Mutations in a nanobody modelled against a Deinococcus DinB family protein

A lysine set among acidic neighbours was the most distinctive residue of the site, a largely helical surface on a DinB family protein from Deinococcus. The binder was a 123-residue nanobody. All structures and binding outcomes were computational estimates, and none was measured.

Target sequence: MVRTNGRINAAMIDGLEPDDWNLTDGLGGESIRDQLTHIAHFRYGWLKELAPEHMGNARATMKRGDDGSIQMLISEPEDIKTSLLDGDEAAFQAVQAAKAQGRSFEGYADPAMILARTLAHDANHRGTIMSVLRINGRKRPEIRQAMYGLWGEE

Starting nanobody sequence: QVQLVESGGGLVQAGGSLRLSCAASGRTYGLSVMGWFRQAPGKERESVAAIGVYIGRTHYADSVKGRFTISRDNSKNTVYLQMNSLKPEDTAVYYCAANYRGRYFEAEYMQYWGQGTQVTVSS

Computed backbone of the complex, before any changes:
């Protein structure tokens, strides 16, 4: 589940053209780049709080600056993709360990529920990214195909 | 780190066929592109063919279109180059290469290189 979702995110990253990355909705929303960086950071955020012993190679992709602003720690598509995939692997291991021990995370009766929340978080960002592409007149058929087609391959 | 190992090179008569393989090992998830380059004696290294790992897009040099086919197996760690209708001009060392950089197929964007396999096409 989380690994297939990660492959969809990687396919989205690989399918974007160079001039797509800084596109926004023109209404003050985040760029496609920043949204993908948030996807990558989400796993790091909950792993750090709920399962710090399972961080693996998960790492922050953003931080809060001294002035309270959000600062991006990375910007290159390659770094965003590898951070996201490393976070997914750590998340998978954390949930597998919790299930094997008959345990869950604080606030979750079922450890698999944090993966469901992660998928929902990512899907919301991907839907927004597709809308940003559409508003800017960008057709990316390979991305759309990956978003729906990869779930049956595993 | 990613390690790339080529195999399948050799001597073949003009008009013949060869199939090259490239096995990737190490940190292979997240690779964007795998492909083949070649270098003949006294010439610059040139792109031959490449394939996207997550997006299945292919790229071919004009000189090999219709004769060479790049593919990737279900394991996603091995790419193949089927070379048909070989010509003496195809004689070169063939290198496997890979990157994490998305859609870039040019040699300067490749981050990992194999050691190469010799292909010799006799007339």
């Amino acid at each position: 589940m989380v690994r297939t979702n990660g492959r969809i995110n990687a396919a989205m990253i690989d399918g974007l053209e160079p001039d797509d990355w800084n596109l926004t909705d023109g209404l003050g929303g985040e760029s496609i780049r920043d949204q993908l960086t948030h996807i990558a950071h989400f796993r790091y955020g909950w792993l750090k709080e709920l399962a710090p012993e399972h961080m693996g190679n998960a790492r922050a992709t953003m931080k809060r600056g001294d002035d309270g602003s959000i600062q991006m720690l990375i910007s290159e598509p390659e770094d965003i993709k590898t951070s996201l995939l490393d976070g997914d692997e750590a998340a998978f291991q954390a949930v597998q360990a919790a299930k094997a021990q008959g345990r869950s995370f604080e606030g979750y009766a079922d450890p698999a529920m944090i993966l469901a929340r992660t998928l929902a978080h990512d899907a919301n960002h991907r839907g927004t990214i597709m809308s940003v592409l559409r508003i800017n007149g960008r057709k990316r058929p390979e991305i759309r195909q990956a978003m729906y087609g990869l779930w049956g391959e595993e | 780190q990613v390690q790339l190992v080529e195999s399948g090179g050799g001597l073949v008569q003009a008009g013949g066929s060869l199939r090259l393989s490239c096995a990737a090992s190490g940190r292979t998830y997240g690779l964007s592109v795998m492909g083949w380059f070649r270098q003949a004696p006294g010439k610059e290294r040139e792109s031959v063919a490449a394939i996207g790992v997550y997006i299945g897009r292919t790229h071919y040099a004009d000189s090999v279109k219709g004769r060479f086919t790049i593919s990737r197996d279900n394991s996603k760690n091995t790419v193949y180059l089927q070379m048909n209708s070989l010509k003496p001009e195809d004689t070169a060392v063939y290198y496997c290469a890979a990157n994490y950089r998305g859609r870039y197929f040019e040699a300067e964007y490749m981050q990992y290189w194999g050691q190469g396999t010799q292909v010799t096409v006799s007339s």

Residues were numbered sequentially along each chain, without an antibody numbering scheme. That lysine was target K81, and its acidic neighbours included E78, D79, D86 and D14. In the starting model, the nanobody's CDR1 loop lay against K81, L85 and D86, CDR2 covered the stretch from R7 to G15 and reached E142, and CDR3 met E17, E78 and T82. Each trial mutated the best design so far and was compared with it.

Trial 1. I55L+Y100W lowered predicted affinity. Binder I55, in CDR2, had packed against target A11, D14, G15 and E142, while Y100, in CDR3, had rested on target E78 and T82. Leucine moves the branch point of the side chain outward, and tryptophan enlarges the ring and removes the hydroxyl. Either could have disturbed the fit, but the variant could not be placed reliably on the target, so its contacts were unknown. The starting design was kept.

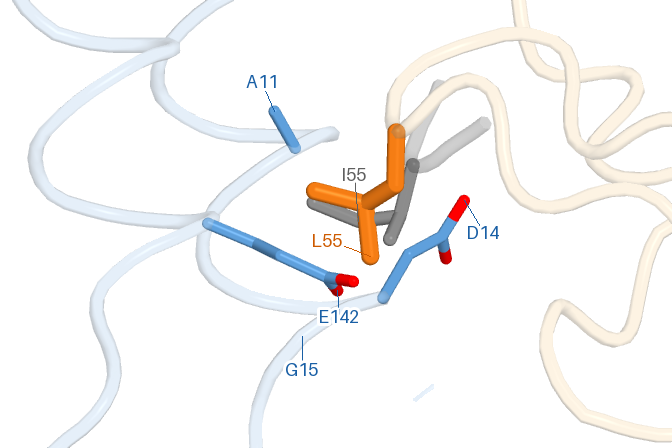
I55L is shown with target A11, D14, G15 and E142, with the old side chain in gray, the new one in orange and target residues in blue. Each close-up shows one of several predicted models, with close polar atoms joined by dashes; the text follows the consensus of the predictions, so the two can differ.

Trial 2. I55V gave a design expected to be a weaker binder. Valine keeps the branching of isoleucine but is one carbon shorter, so it may have covered less of the target patch around A11 and G15. No dependable binding arrangement emerged to test that idea, and the result spoke only for valine in the starting design. The mutation was dropped.

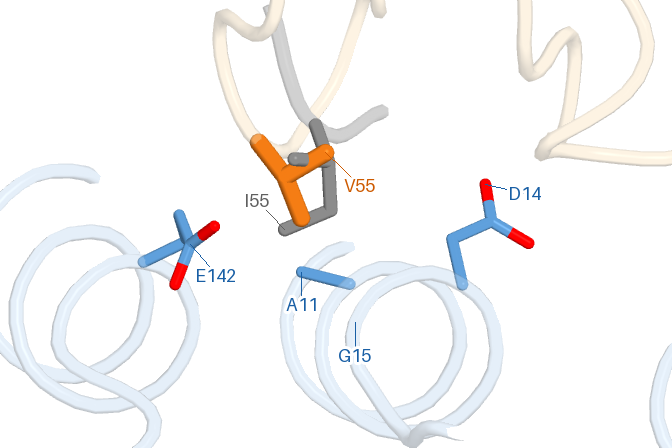
I55V is shown beside target A11, D14, G15 and E142.

Trial 3. L31W+I55Y was inferior by the score. Binder L31, in CDR1, had only grazed target K81, whereas I55 lay against four target residues. Both mutations introduced large aromatic rings, which may have been hard to accommodate against the helical surface. The model left the position of the nanobody uncertain, and the two effects could not be separated. Neither mutation was retained.

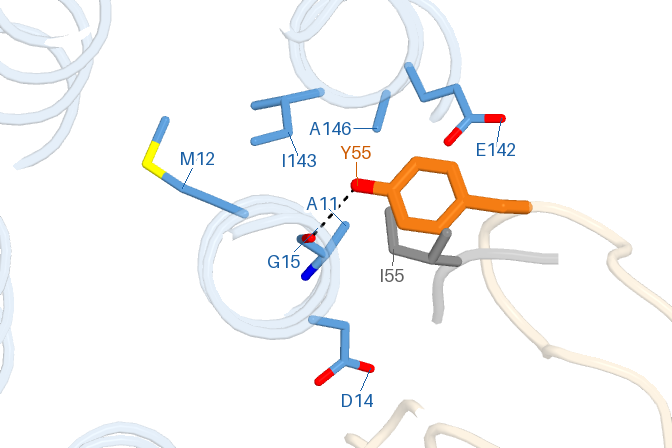
I55Y is shown amid target A11, M12, D14, G15, E142, I143 and A146.

Trial 4. With S32I, predicted affinity fell. Binder S32, in CDR1, had hydrogen-bonded to both target D14 and K81, a role suited to a small hydroxyl that can donate and accept hydrogen bonds. Isoleucine is bulkier and its side chain can do neither. No trustworthy complex was obtained, but a hydrocarbon group between two charged residues was a plausible cause. Serine stayed.

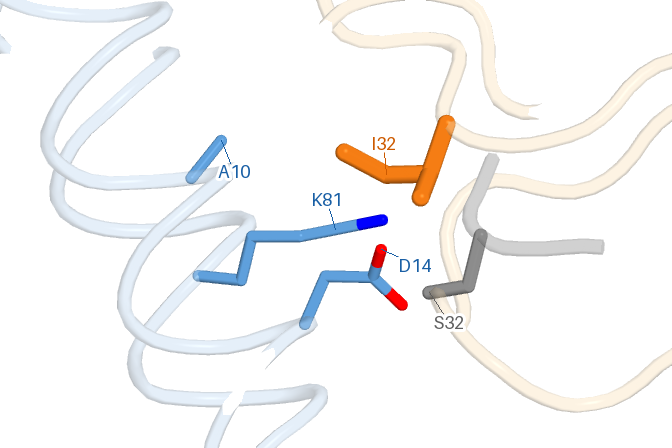
S32I is shown with target A10, D14 and K81.

Trial 5. Y29F+Y100W was expected to bind more weakly. Binder Y29, in CDR1, had packed on target L85 and hydrogen-bonded to D86. Phenylalanine keeps the ring but lacks the hydroxyl that probably made this bond. Tryptophan again replaced the tyrosine lying on target E78 and T82. The variant had no well-defined placement, and because Y100W was never tried alone, its share of the loss remained unknown. Both mutations were discarded.

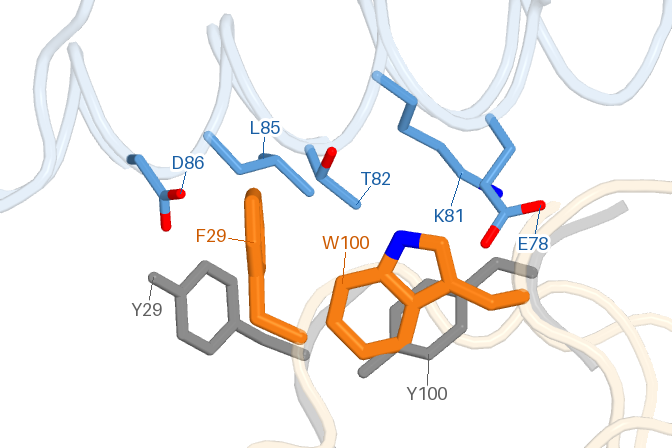
Y29F+Y100W is shown laid onto the earlier design's pose, near target E78, K81, T82, L85 and D86.

Trial 6. Y29R+L31G reduced predicted affinity. Arginine at binder position 29 could in principle have paired with target D86, but it gave up the aromatic ring that had rested on L85. Glycine at position 31 removed a side chain that scarcely reached target K81 and may have loosened CDR1. These explanations were tentative, since the complex could not be modelled with confidence. The starting design remained the best design so far.

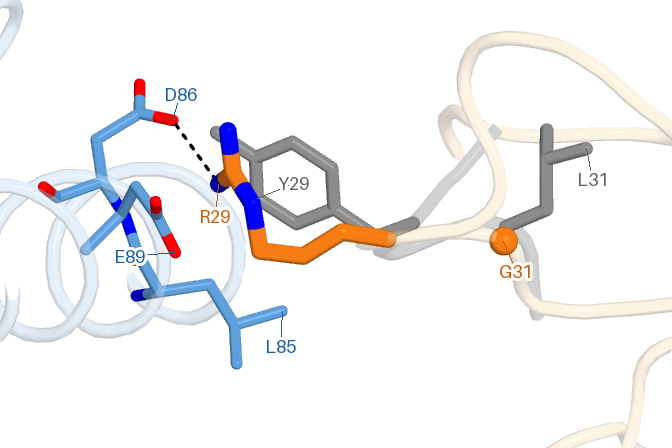
Y29R+L31G is shown with target L85, D86 and E89.

Trial 7. Y100L+Y104K, both in CDR3, produced an inferior design by the score. Leucine offered only hydrocarbon to the polar target residues E78 and T82, on which Y100 had packed. Binder Y104 had made marginal contact with target P18, and lysine exchanged its ring for a flexible, charged chain. Without a reliable model of the bound variant, the loss could not be assigned to either mutation, and neither was kept.

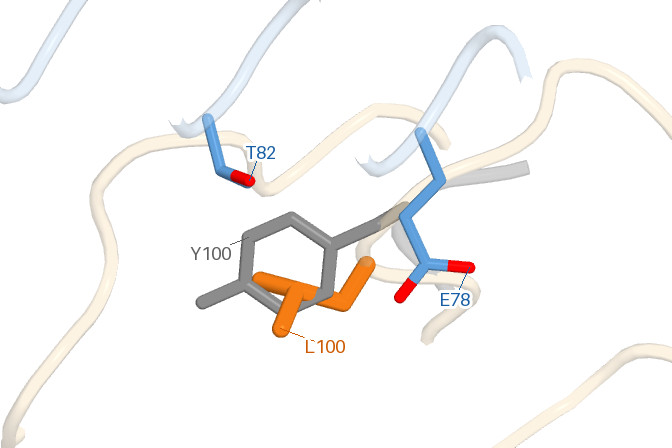
Y100L is shown laid onto the earlier design's pose, next to target E78 and T82.

Trial 8. After S32N, the nanobody was expected to be a weaker binder. Asparagine can donate and accept hydrogen bonds, so it might have preserved the links from binder S32 to target D14 and K81, yet no convincing bound arrangement was found. Together with S32I, this suggested that polarity alone was insufficient and that the small size or geometry of serine mattered. S32 was retained.

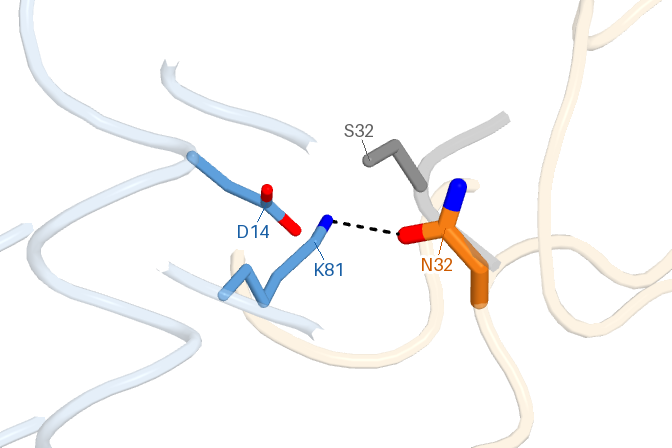
S32N is shown with target D14 and K81.

Trial 9. G56P+R101K raised predicted affinity. Binder position 56, in CDR2, made no lasting target contact as either glycine or proline. At position 101, in CDR3, lysine kept the salt bridge that arginine had formed with target E78. The contacts therefore did not explain the gain. Proline may have stiffened CDR2, or lysine may have fitted better beside E78, but neither was tested alone. Both mutations were carried forward.

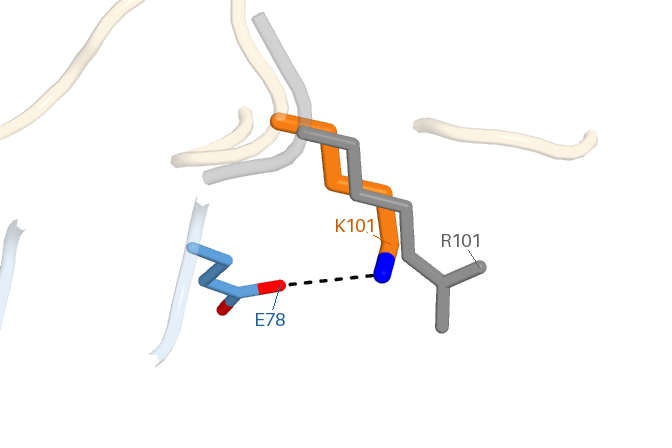
R101K is shown with target E78.

Trial 10. G30I+Y100R was superior by the score. In CDR1, binder I30 preserved the hydrogen bond from its backbone to target K81 and added packing on T82. Binder Y100 had packed on target E78 and T82, with a backbone hydrogen bond to K81. R100 lacked that bond but still packed on E78, hydrogen-bonded to the E78 backbone and to T82, and formed a salt bridge with D79. Nearby, binder Y29 recovered its hydrogen bond to target D86, absent from the preceding model, and gained packing on D86 and E89.

Arginine plausibly suited this acidic stretch better than tyrosine, tryptophan or leucine because it combines a long chain for packing with a positive, hydrogen-bonding tip. The credit could not be divided between the two mutations, and both entered the best design so far.

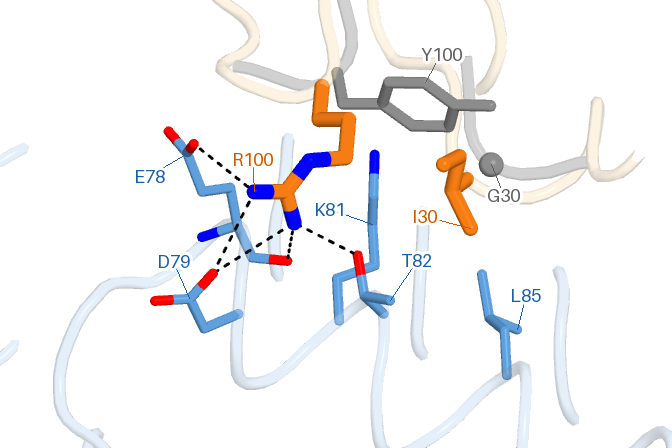
G30I+Y100R is shown with target E78, D79, K81, T82 and L85.

Trial 11. With G102A, predicted affinity rose. Glycine at this CDR3 position had made no consistent target contact, whereas alanine packed on target D14. Binder R100 also gained a backbone hydrogen bond to target K81, although binder R57 lost its packing on E142. Because this was a single mutation, the gain belonged to alanine, whose methyl group probably filled a small gap and may have steadied the loop. It was carried forward.

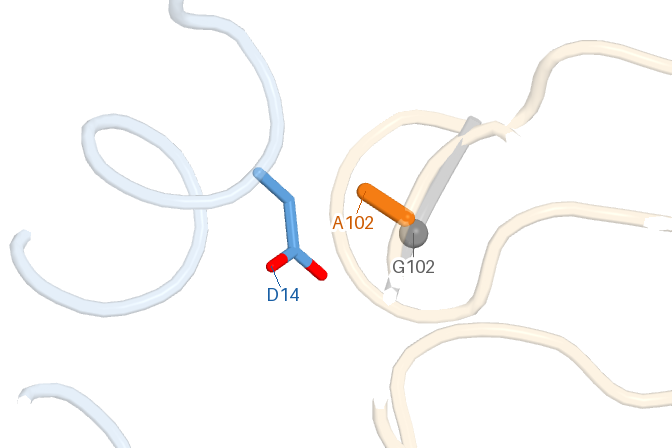
G102A is shown with target D14.

Trial 12. I55V+Q111E left predicted affinity essentially unchanged. Binder V55 still packed on target A11, D14 and E142, but no longer on G15. Q111, in CDR3, had hydrogen-bonded to target E78 in the starting model, but by this stage neither it nor its replacement made a persistent contact. Valine had been unfavorable in trial 2, so its effect apparently depended on the rest of the design, with the contacts gained since then perhaps making up for a shorter side chain. The pair was not adopted.

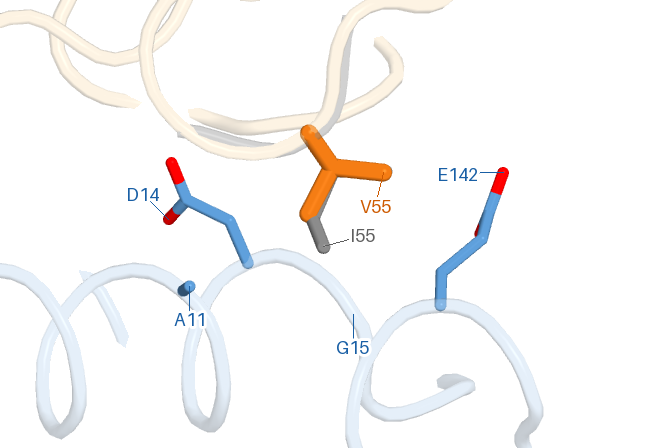
I55V is shown with target A11, D14, G15 and E142.

Trial 13. T28A+R103G was about level with the best design so far by the score. Binder position 28, in CDR1, had no stable target contact before or after. In CDR3, glycine removed both the salt bridge from R103 to target E17 and its hydrogen bond to the G15 backbone. Unless T28A compensated, those contacts contributed little, as is common for charge pairs exposed to water. Neither mutation was carried forward.

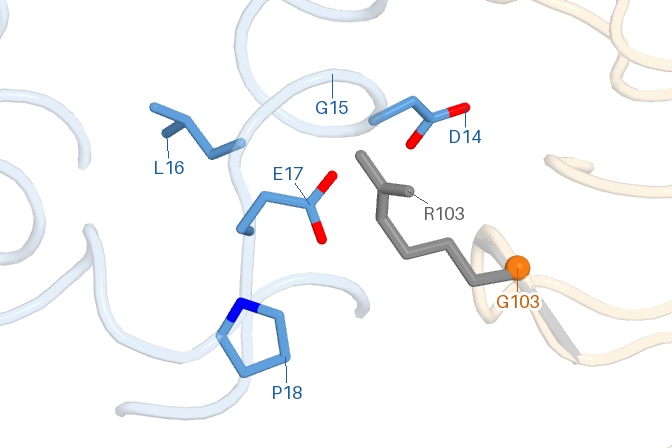
R103G is shown beside target D14, G15, L16, E17 and P18.

Trial 14. A102N+R103K yielded a design expected to be a weaker binder. Binder N102 still packed on target D14 and added a hydrogen bond to its backbone. K103 kept the salt bridge with target E17 but lost the bond to the G15 backbone. Since removing the R103 side chain had been tolerated in trial 13, asparagine was the likelier cause, perhaps too large or too costly to strip of water where alanine fitted. No variant isolated it, and both mutations were dropped.

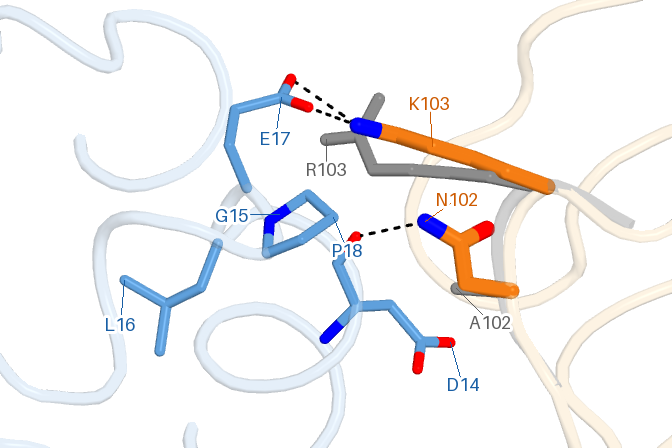
A102N+R103K is shown with target D14, G15, L16, E17 and P18.

Trial 15. M34I+Y104R made no appreciable difference to predicted affinity. Neither binder position 34, in CDR1, nor position 104, in CDR3, held a regular target contact before or after mutation. The added positive charge found no acidic partner, consistent with the unchanged outcome. The best design so far was kept.

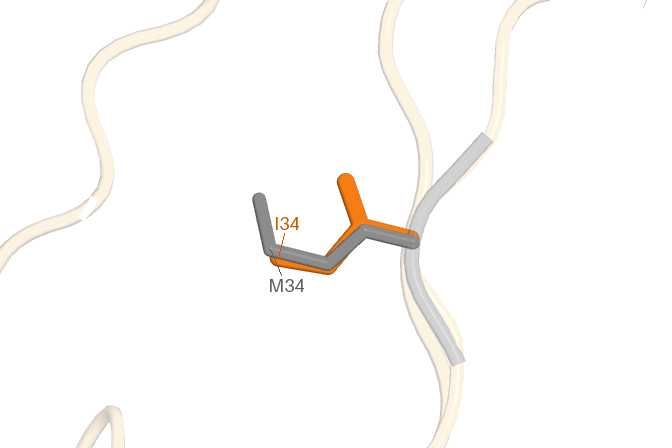
M34I is shown, with no target residue close enough to be drawn.

The best design overall came from trial 11 and carried G30I+G56P+Y100R+R101K+G102A. It was far superior to the starting design by the score, and its interface was predicted with confidence.

Final nanobody sequence: QVQLVESGGGLVQAGGSLRLSCAASGRTYILSVMGWFRQAPGKERESVAAIGVYIPRTHYADSVKGRFTISRDNSKNTVYLQMNSLKPEDTAVYYCAANRKARYFEAEYMQYWGQGTQVTVSS

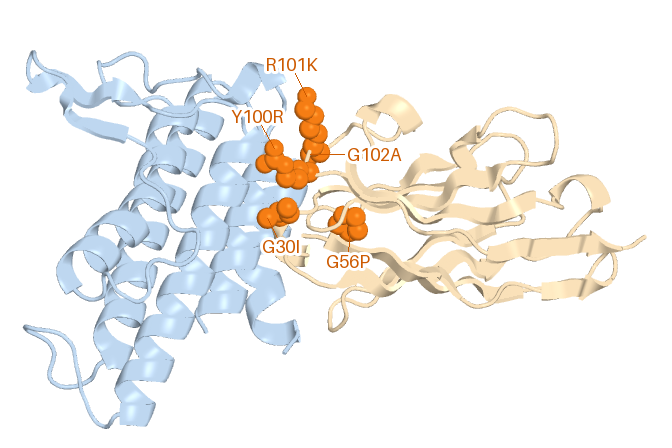
The whole final complex is shown with the target in pale blue, the binder in pale orange and the side chains that differ from the start as orange spheres.

Against this target, the predictions favored positive side chains at binder positions 100 and 101, with arginine reaching target E78, D79 and T82 and lysine pairing with E78. They favored small residues beside target D14, namely serine at 32, which also bonded to K81, and alanine at 102. The best design also placed tyrosine at 29 against target L85, D86 and E89, isoleucine at 30 on T82, and proline at 56, although the separate contributions of these residues, like those of R100 and K101, were unresolved. Binder Y54 and I55 covered the helix around target A11, with valine tolerated at 55 only in the improved design. Salt bridges from binder R27 to target D86 and from R57 to E142 were present but untested, while that from R103 to E17 appeared dispensable.

The clearest change to avoid was a larger residue at position 32. With less certainty, because they were tested only in pairs, the predictions also disfavored replacing Y29, placing leucine or tyrosine at 55, tryptophan or leucine at 100, and asparagine at 102.